# Nanobody mutations at a protein adenylyltransferase interface

Target, protein adenylyltransferase: METKKTQTLRKLKSNIKTIKNFGVERIGLFGSVVKGMSGKDSDIDIIVEFKKEDETFSNLMNLYFFLEKLFGRKVDLVTKDSISPYIKPYILKEVVYIEGLS

Starting nanobody (VHH), numbered sequentially along the chain: EVQLVESGGGLVQAGGSLRLSCAASGFTVSSYAMGWYRQAPGKQRVVVASIETDGSIYYPDSVKGRFTISRDNAKNTVYLQMNSLKPEDTAVYYCAKTNTRYGPVRFHWGQGTQVTVSS

In silico complex, binder last:
């Protein structure tokens, strides 16, 4: 049986072309899904980094709604710069990025 | 308590116009990214207009030139002027406050107002 972590990563990887089109440079999972502690209705924790020229409100919003549709649930979408400096090292240590974006 | 109340929806013939209002309370509309979104039956909610704190405005190509977002800070209200309406614009329209700083993207949604464009 495929784990929720692996299933979630596969969905992201399968849509890498669309994700690139929003100007995304890196995208990854963290939090409960990565740690194997997610419930059935838990939000999915996603970190994103855009190319500098593509870091716009519209690209962030379009990515958000794409991800909500892809996973059929709410996502906790953060940018690297929206994370508190106190917790950023811990999040970056646990994050699992998909390959193939750059 | 954050509240957003949309009004101004209704039935209109193709080519007509409507003006939607979003009355906000519990926050200042000029301090957040504000937007209008729509959801047609069986479809995903999509953005149709946004205005950021710095005044930057976005429209997707499907409504550009026909829709205008604005805000009235004295009334703490955001508007969507919709001109040259098409049957494809039929949807429930939602106003939202968006927080994209300090943590995950968060939305506060209004209850929505129905817009129906007849041919």
């Amino acid at each position: 049986m495929e784990t929720k972590k692996t299933q979630t990563l596969r969905k992201l990887k399968s849509n890498i072309k669309t994700i690139k089109n929003f100007g995304v440079e890196r995208i990854g999972l963290f939090g409960s899904v990565v740690k194997g502690m997610s419930g059935k209705d838990s939000d999915i924790d996603i970190i994103v980094e855009f190319k500098k020229e593509d870091e716009t409100f519209s690209n962030l919003m379009n990515l958000y709604f794409f991800l909500e549709k892809l996973f059929g649930r709410k996502v906790d979408l953060v940018t690297k710069d929206s994370i508190s400096p106190y917790i950023k090292p811990y999040i970056l240590k646990e994050v699992v990025y998909i390959e193939g974006l750059s | 308590e954050v509240q957003l109340v949309e009004s101004g929806g209704g039935l209109v013939q193709a080519g007509g116009s409507l003006r939607l209002s979003c009355a906000a309370s519990g926050f200042t509309v000029s301090s957040y990214a504000m937007g209008w979104y729509r959801q047609a039956p069986g479809k995903q909610r999509v953005v149709v207009a946004s205005i950021e704190t710095d005044g930057s405005i976005y429209y997707p190509d499907s409504v550009k030139g026909r829709f205008t977002i604005s805000r009235d800070n004295a009334k703490n209200t955001v508007y969507l002027q919709m001109n040259s309406l098409k049957p494809e614009d039929t949807a429930v329209y939602y106003c939202a406050k968006t927080n994209t700083r300090y943590g995950p993207v968060r939305f506060h949604w209004g209850q929505g107002t129905q817009v129906t464009v007849s041919s």

All structures and binding changes were computed predictions, not laboratory measurements.

## CDR3 and the target's helical surface

The starting nanobody served as the working design, and the first variant carried T100R/V105F in CDR3. T100 had rested on target F57 and L60, while V105 had packed against target L60, M61 and Y64 and made a backbone hydrogen bond with target L77. Under T100R/V105F, the interface was predicted to become much weaker. The variant could not be placed reliably on the target. Either larger side chain may have crowded this hydrophobic patch, and arginine also brought a charge to it.

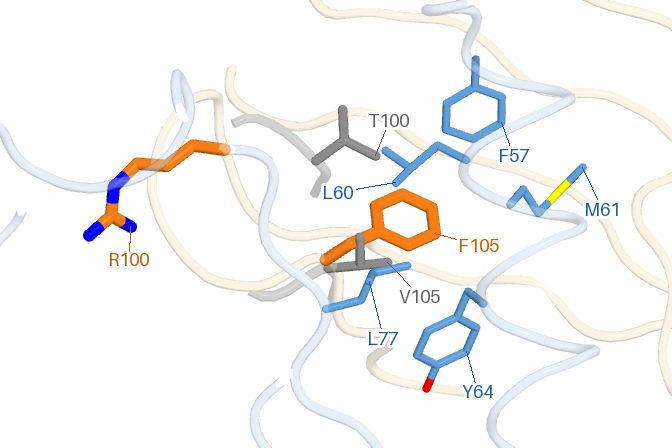
T100R/V105F near target F57, L60, M61, Y64 and L77, with old side chains gray, new ones orange and target residues blue. Each close-up shows one of several predicted models, with close polar atoms joined by dashes; the text follows the consensus of the predictions, so the two can differ.

T100G/F107P removed the threonine side chain beside target F57 and L60 and replaced a CDR3 ring that had touched target M61, Y64 and F65. The pair was expected to weaken binding. No dependable bound structure emerged. Lost aromatic packing was a plausible cause, although flexible glycine and rigid proline could each have changed the loop's shape.

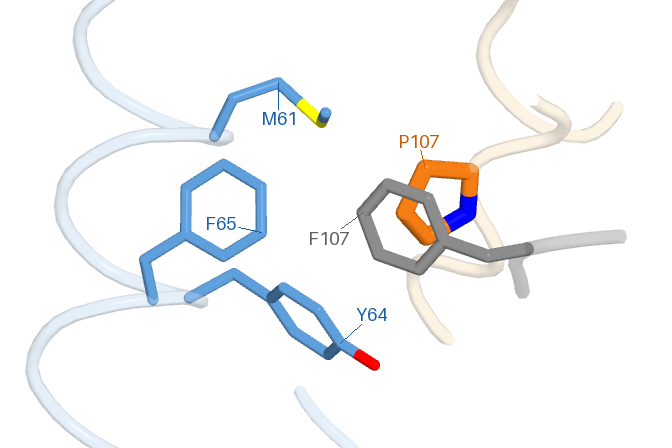
F107P beside target M61, Y64 and F65.

Y58W/V105F enlarged both the CDR2 tyrosine that lay against target S58 and the valine facing target L60, M61 and Y64. Judged against the working design, this variant's predicted hold was far looser. Its binding position was uncertain. V105F had now appeared in two large losses, suggesting little room for a ring there, though it was never tested alone.

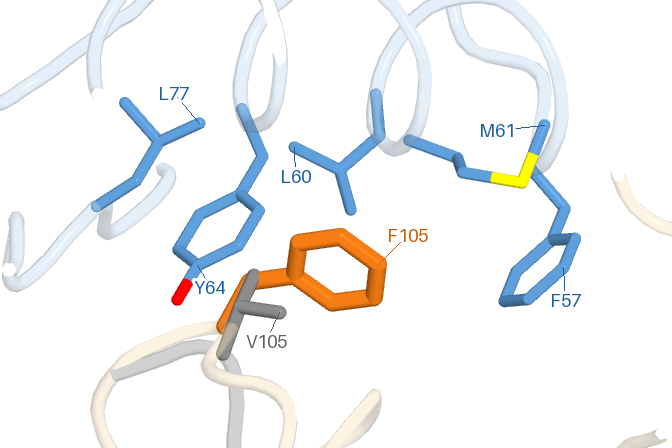
V105F among target F57, L60, M61, Y64 and L77.

T100A/G103I trimmed the threonine on target F57 and L60 and added a branched side chain to the CDR3 glycine whose backbone had hydrogen-bonded with target S82. For predicted binding, the combination was very harmful. The modelled complex was too uncertain to interpret. Glycine permits backbone angles that isoleucine resists, so the approach to target S82 may have been distorted, but T100A could also have contributed.

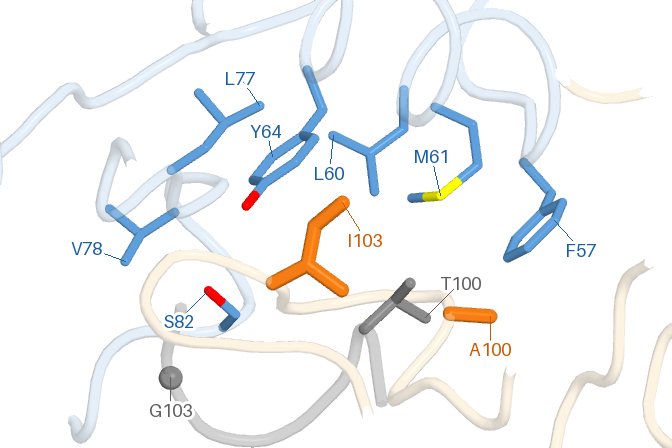
T100A/G103I laid onto the earlier design's pose, near target F57, L60, L77, V78 and S82.

## Around target F57 and S58

T98I/Y102V changed two CDR3 residues: T98 had contacted target F57 and M61, and Y102 had only grazed target S82. Under these mutations, the interface was predicted to become neither stronger nor weaker, and they were not kept. I98 met the same target residues, and V102 still brushed target S82. Isoleucine shares threonine's branched shape and probably fitted similarly, while the tyrosine ring appeared dispensable.

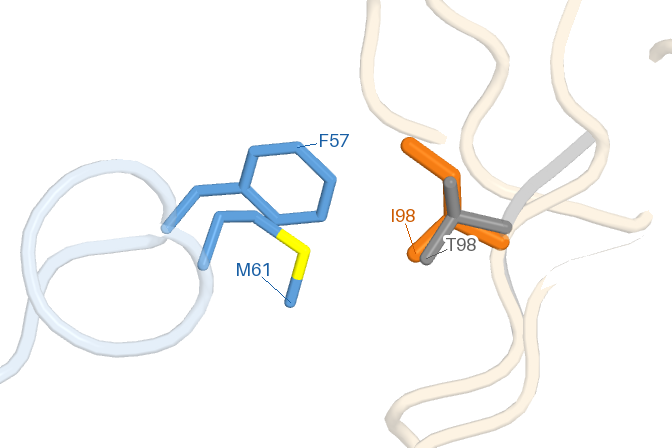
T98I against target F57 and M61.

Y58F/T100I removed hydroxyl groups from the binder's tyrosine at target S58 and its threonine at target F57 and L60. These mutations were expected to reduce binding. The prediction did not settle on a trustworthy arrangement. Either hydroxyl may have mattered, or isoleucine may have been too bulky, but the known contacts did not explain the loss.

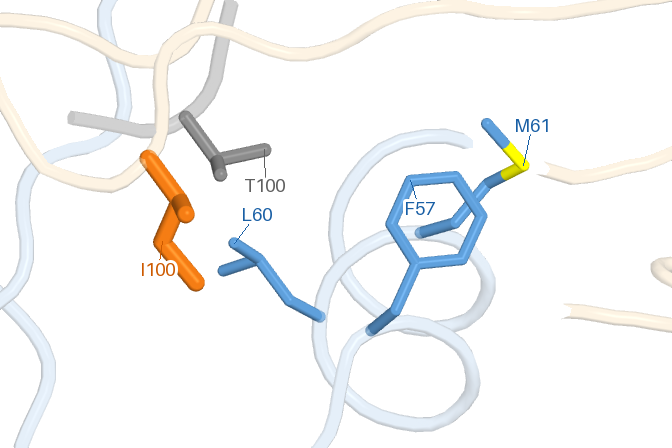
T100I near target F57, L60 and M61.

A33T/R106N altered a CDR1 alanine touching target F57 and a CDR3 arginine that had formed a salt bridge with target D76. Compared with the working design, the variant's modelled hold was about the same, so the starting sequence stayed in use. T33 still met target F57, binder E52 lost its packing there, and N106 had no stable partner. The salt bridge seemed nonessential, unless A33T had compensated for its removal.

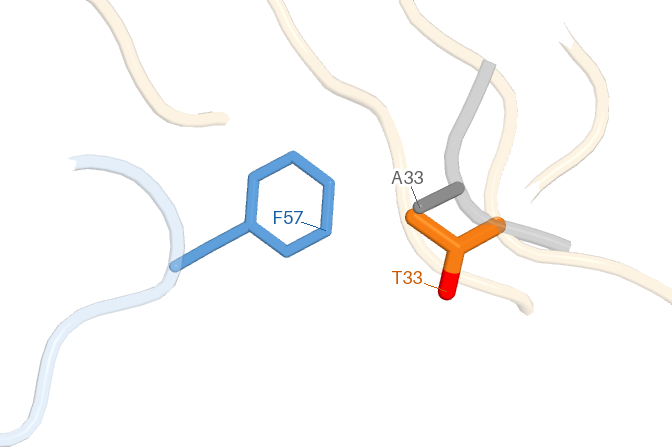
A33T beside target F57.

S50R/Y58A changed CDR2, where S50 had sat against target F57 and Y58 against target S58. For binding to the target, the pair was predicted to be harmful. New contacts could not be assigned with confidence. A long, charged arginine probably fitted poorly where a small serine had met the ring, and losing the tyrosine's packing may have added to the cost.

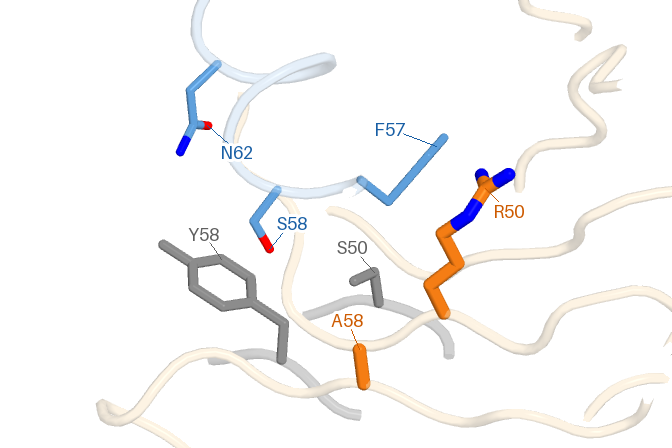
S50R/Y58A near target F57, S58 and N62.

S50R/V105A repeated the serine replacement at target F57 and shortened the valine that had contacted target L60, M61 and Y64. Under this combination, the computed interface became much weaker. No reliable placement was found. Arginine at binder position 50 was common to this loss and the previous one, which made it a suspect, but the alanine's own effect could not be separated.

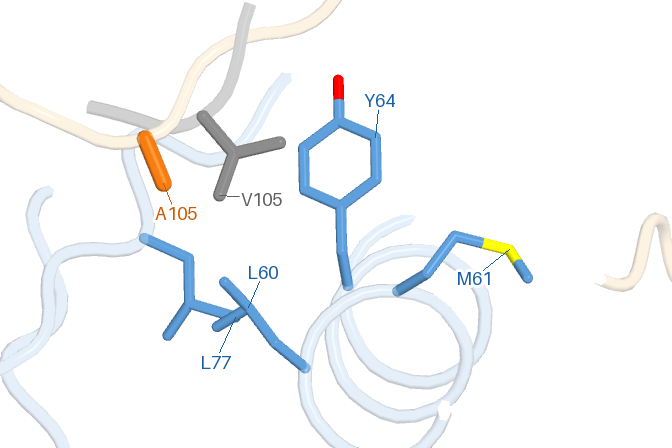
V105A facing target L60, M61, Y64 and L77.

E52A/Y58T/R106K changed the CDR2 residues packed against target F57 and S58, along with the arginine paired with target D76. The three mutations were expected to weaken binding. Neither A52 nor K106 kept a consistent contact, and T58 only skimmed target S58. Several small losses probably accumulated, and retaining a positive charge had not been enough to retain the salt bridge.

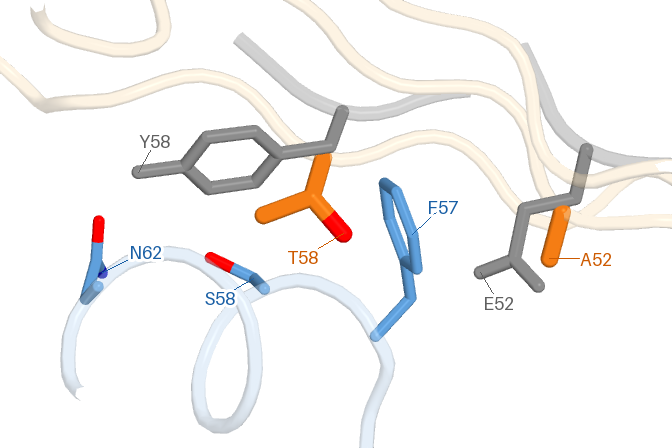
E52A/Y58T near target F57, S58 and N62.

## CDR3 along the target strand

Y102W/R106H replaced the tyrosine lightly touching target S82 and the arginine bridging to D76 on the target strand. Against the working design, still the starting nanobody, this variant's predicted hold was looser. Its bound geometry remained unresolved. Both positions had tolerated other replacements, so the new rings may have been awkward to accommodate, although no contacts were available to confirm this.

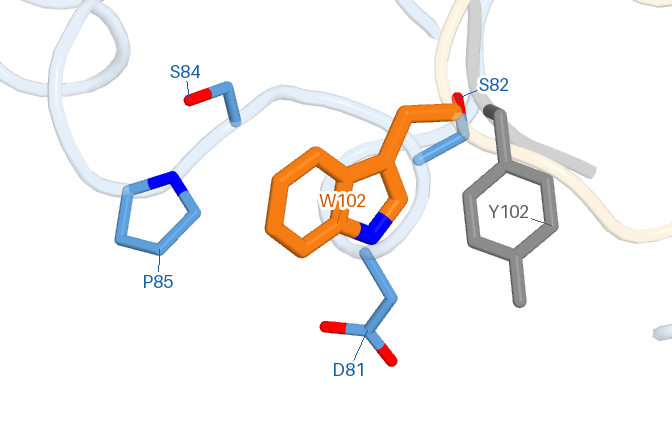
Y102W near target D81, S82, S84 and P85.

V105P/R106H/F107R rewrote the CDR3 stretch that had covered target L60, M61, Y64 and F65, hydrogen-bonded to target L77 and paired with target D76. For modelled binding, the change was highly detrimental. It yielded no credible complex. Proline cannot donate a backbone hydrogen bond and may have disturbed pairing with the strand, while arginine placed a charge where a ring had met hydrophobic side chains.

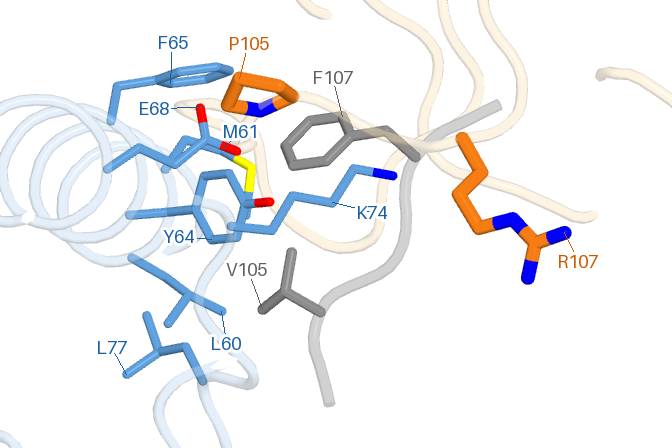
V105P/F107R laid onto the earlier design's pose, near target L60, M61, Y64, F65 and L77.

## Across the three CDRs

S50D/E52F changed two CDR2 residues that had both touched target F57. With these mutations, the interface was predicted to become far weaker. The nanobody's position on the target was poorly defined. Burying aspartate against a nonpolar ring may have been costly, or the new phenylalanine may have crowded it.

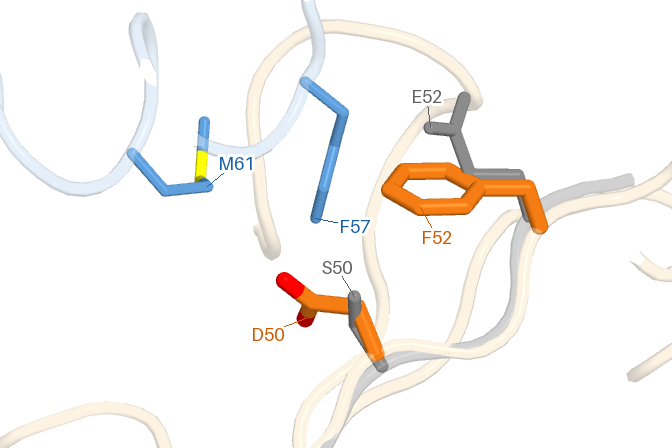
S50D/E52F laid onto the earlier design's pose, beside target F57 and M61.

S31D/V105A changed a CDR1 serine with no regular target contact and shortened the valine lying against target L60, M61 and Y64. The pair was expected to improve binding greatly, and the variant became the working design. D31 also lacked a steady partner, while A105 kept its contact with target L60 and its backbone bond to target L77.

Elsewhere, framework Y37 gained contact with target M61, and framework R45 packed against target F65 and formed a salt bridge with target E68. Binder E52 and T100 lost their packing with target F57, as did T98 with target M61. The smaller alanine may have let the nanobody settle with its framework closer to the helical surface, though a contribution from S31D could not be excluded. In the earlier S50R/V105A variant, the arginine may have prevented such a shift.

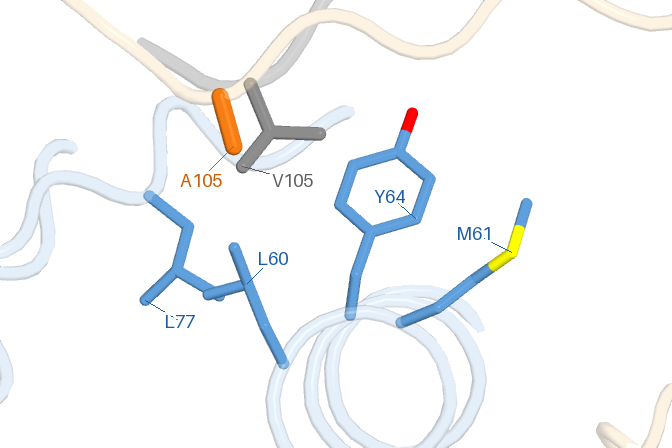
V105A beside target L60, M61, Y64 and L77.

Y58N/N99D/R101L was built on this background. Y58 had rested on target S58, while in CDR3, N99 had made no lasting contact and R101 had grazed target D81 and S82. Judged against the working design, the variant's predicted hold was firmer, and all three mutations were carried forward. N58 lightly touched target T56 and S58, D99 found no stable partner, and L101 brushed target S82. These sparse contacts did not explain the gain, which might have reflected loop shape or reduced positive charge.

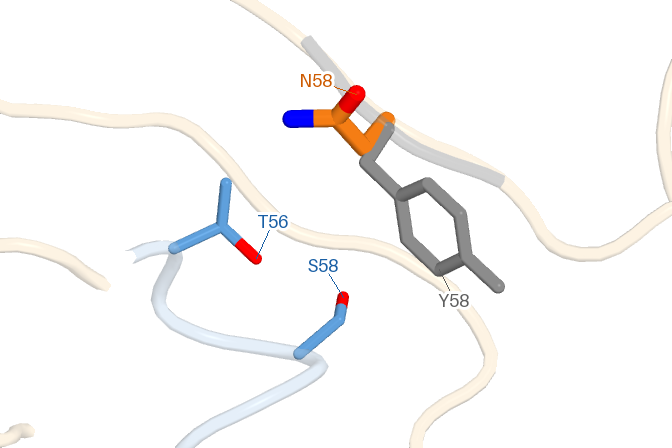
Y58N near target T56 and S58.

G35D/F107Y changed a CDR1 glycine just within reach of target F57 and the CDR3 phenylalanine that now packed against target L60, M61 and Y64. For predicted binding, the pair was very harmful, and it was discarded. No bound arrangement could be trusted. Both mutations added polar atoms near the hydrophobic centre, where either may have lacked space or a hydrogen-bonding partner.

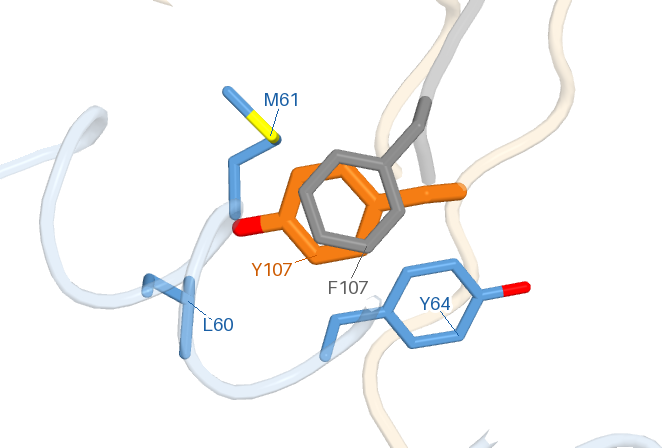
F107Y against target L60, M61 and Y64.

## The whole interface

The best design overall carried S31D/Y58N/N99D/R101L/V105A. It was predicted to bind far better than the starting nanobody, with a confidently modelled interface.

Final sequence: EVQLVESGGGLVQAGGSLRLSCAASGFTVSDYAMGWYRQAPGKQRVVVASIETDGSINYPDSVKGRFTISRDNAKNTVYLQMNSLKPEDTAVYYCAKTDTLYGPARFHWGQGTQVTVSS

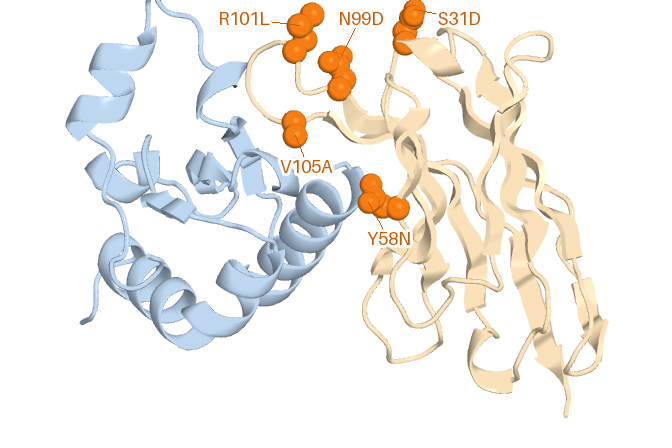
The final complex, with the target pale blue, the binder pale orange and side chains that differ from the start as orange spheres.

## What this target wants from a binder

The predictions favored close, mostly nonpolar coverage of the target's helical surface. Binder A33, S50, A96 and T98 surrounded target F57 with compact, uncharged side chains, and the ring of F107 covered target L60, M61 and Y64. The framework shared the work: Y37, V47 and W109 met target M61, and Y37 and R45 met target F65. Polar contacts supported this packing, including the salt bridge from R45 to target E68 and hydrogen bonds from S50 to target S58 and from E52 to the backbone of target F57.

Along the target strand, the predictions favored a CDR3 able to make backbone hydrogen bonds, with G103 bonded to target S82, P104 resting on target D76 and V78, and a small residue at 105 bonded to target L77. The best design used alanine there, and needed neither an aromatic residue at binder position 58 nor a salt bridge to target D76.

The predictions disfavored variants with charge at binder positions 35 or 50, bulk at 103, phenylalanine or proline at 105, or any tested replacement of T100 or F107. Because every variant combined mutations, these preferences remained inferences about the individual positions.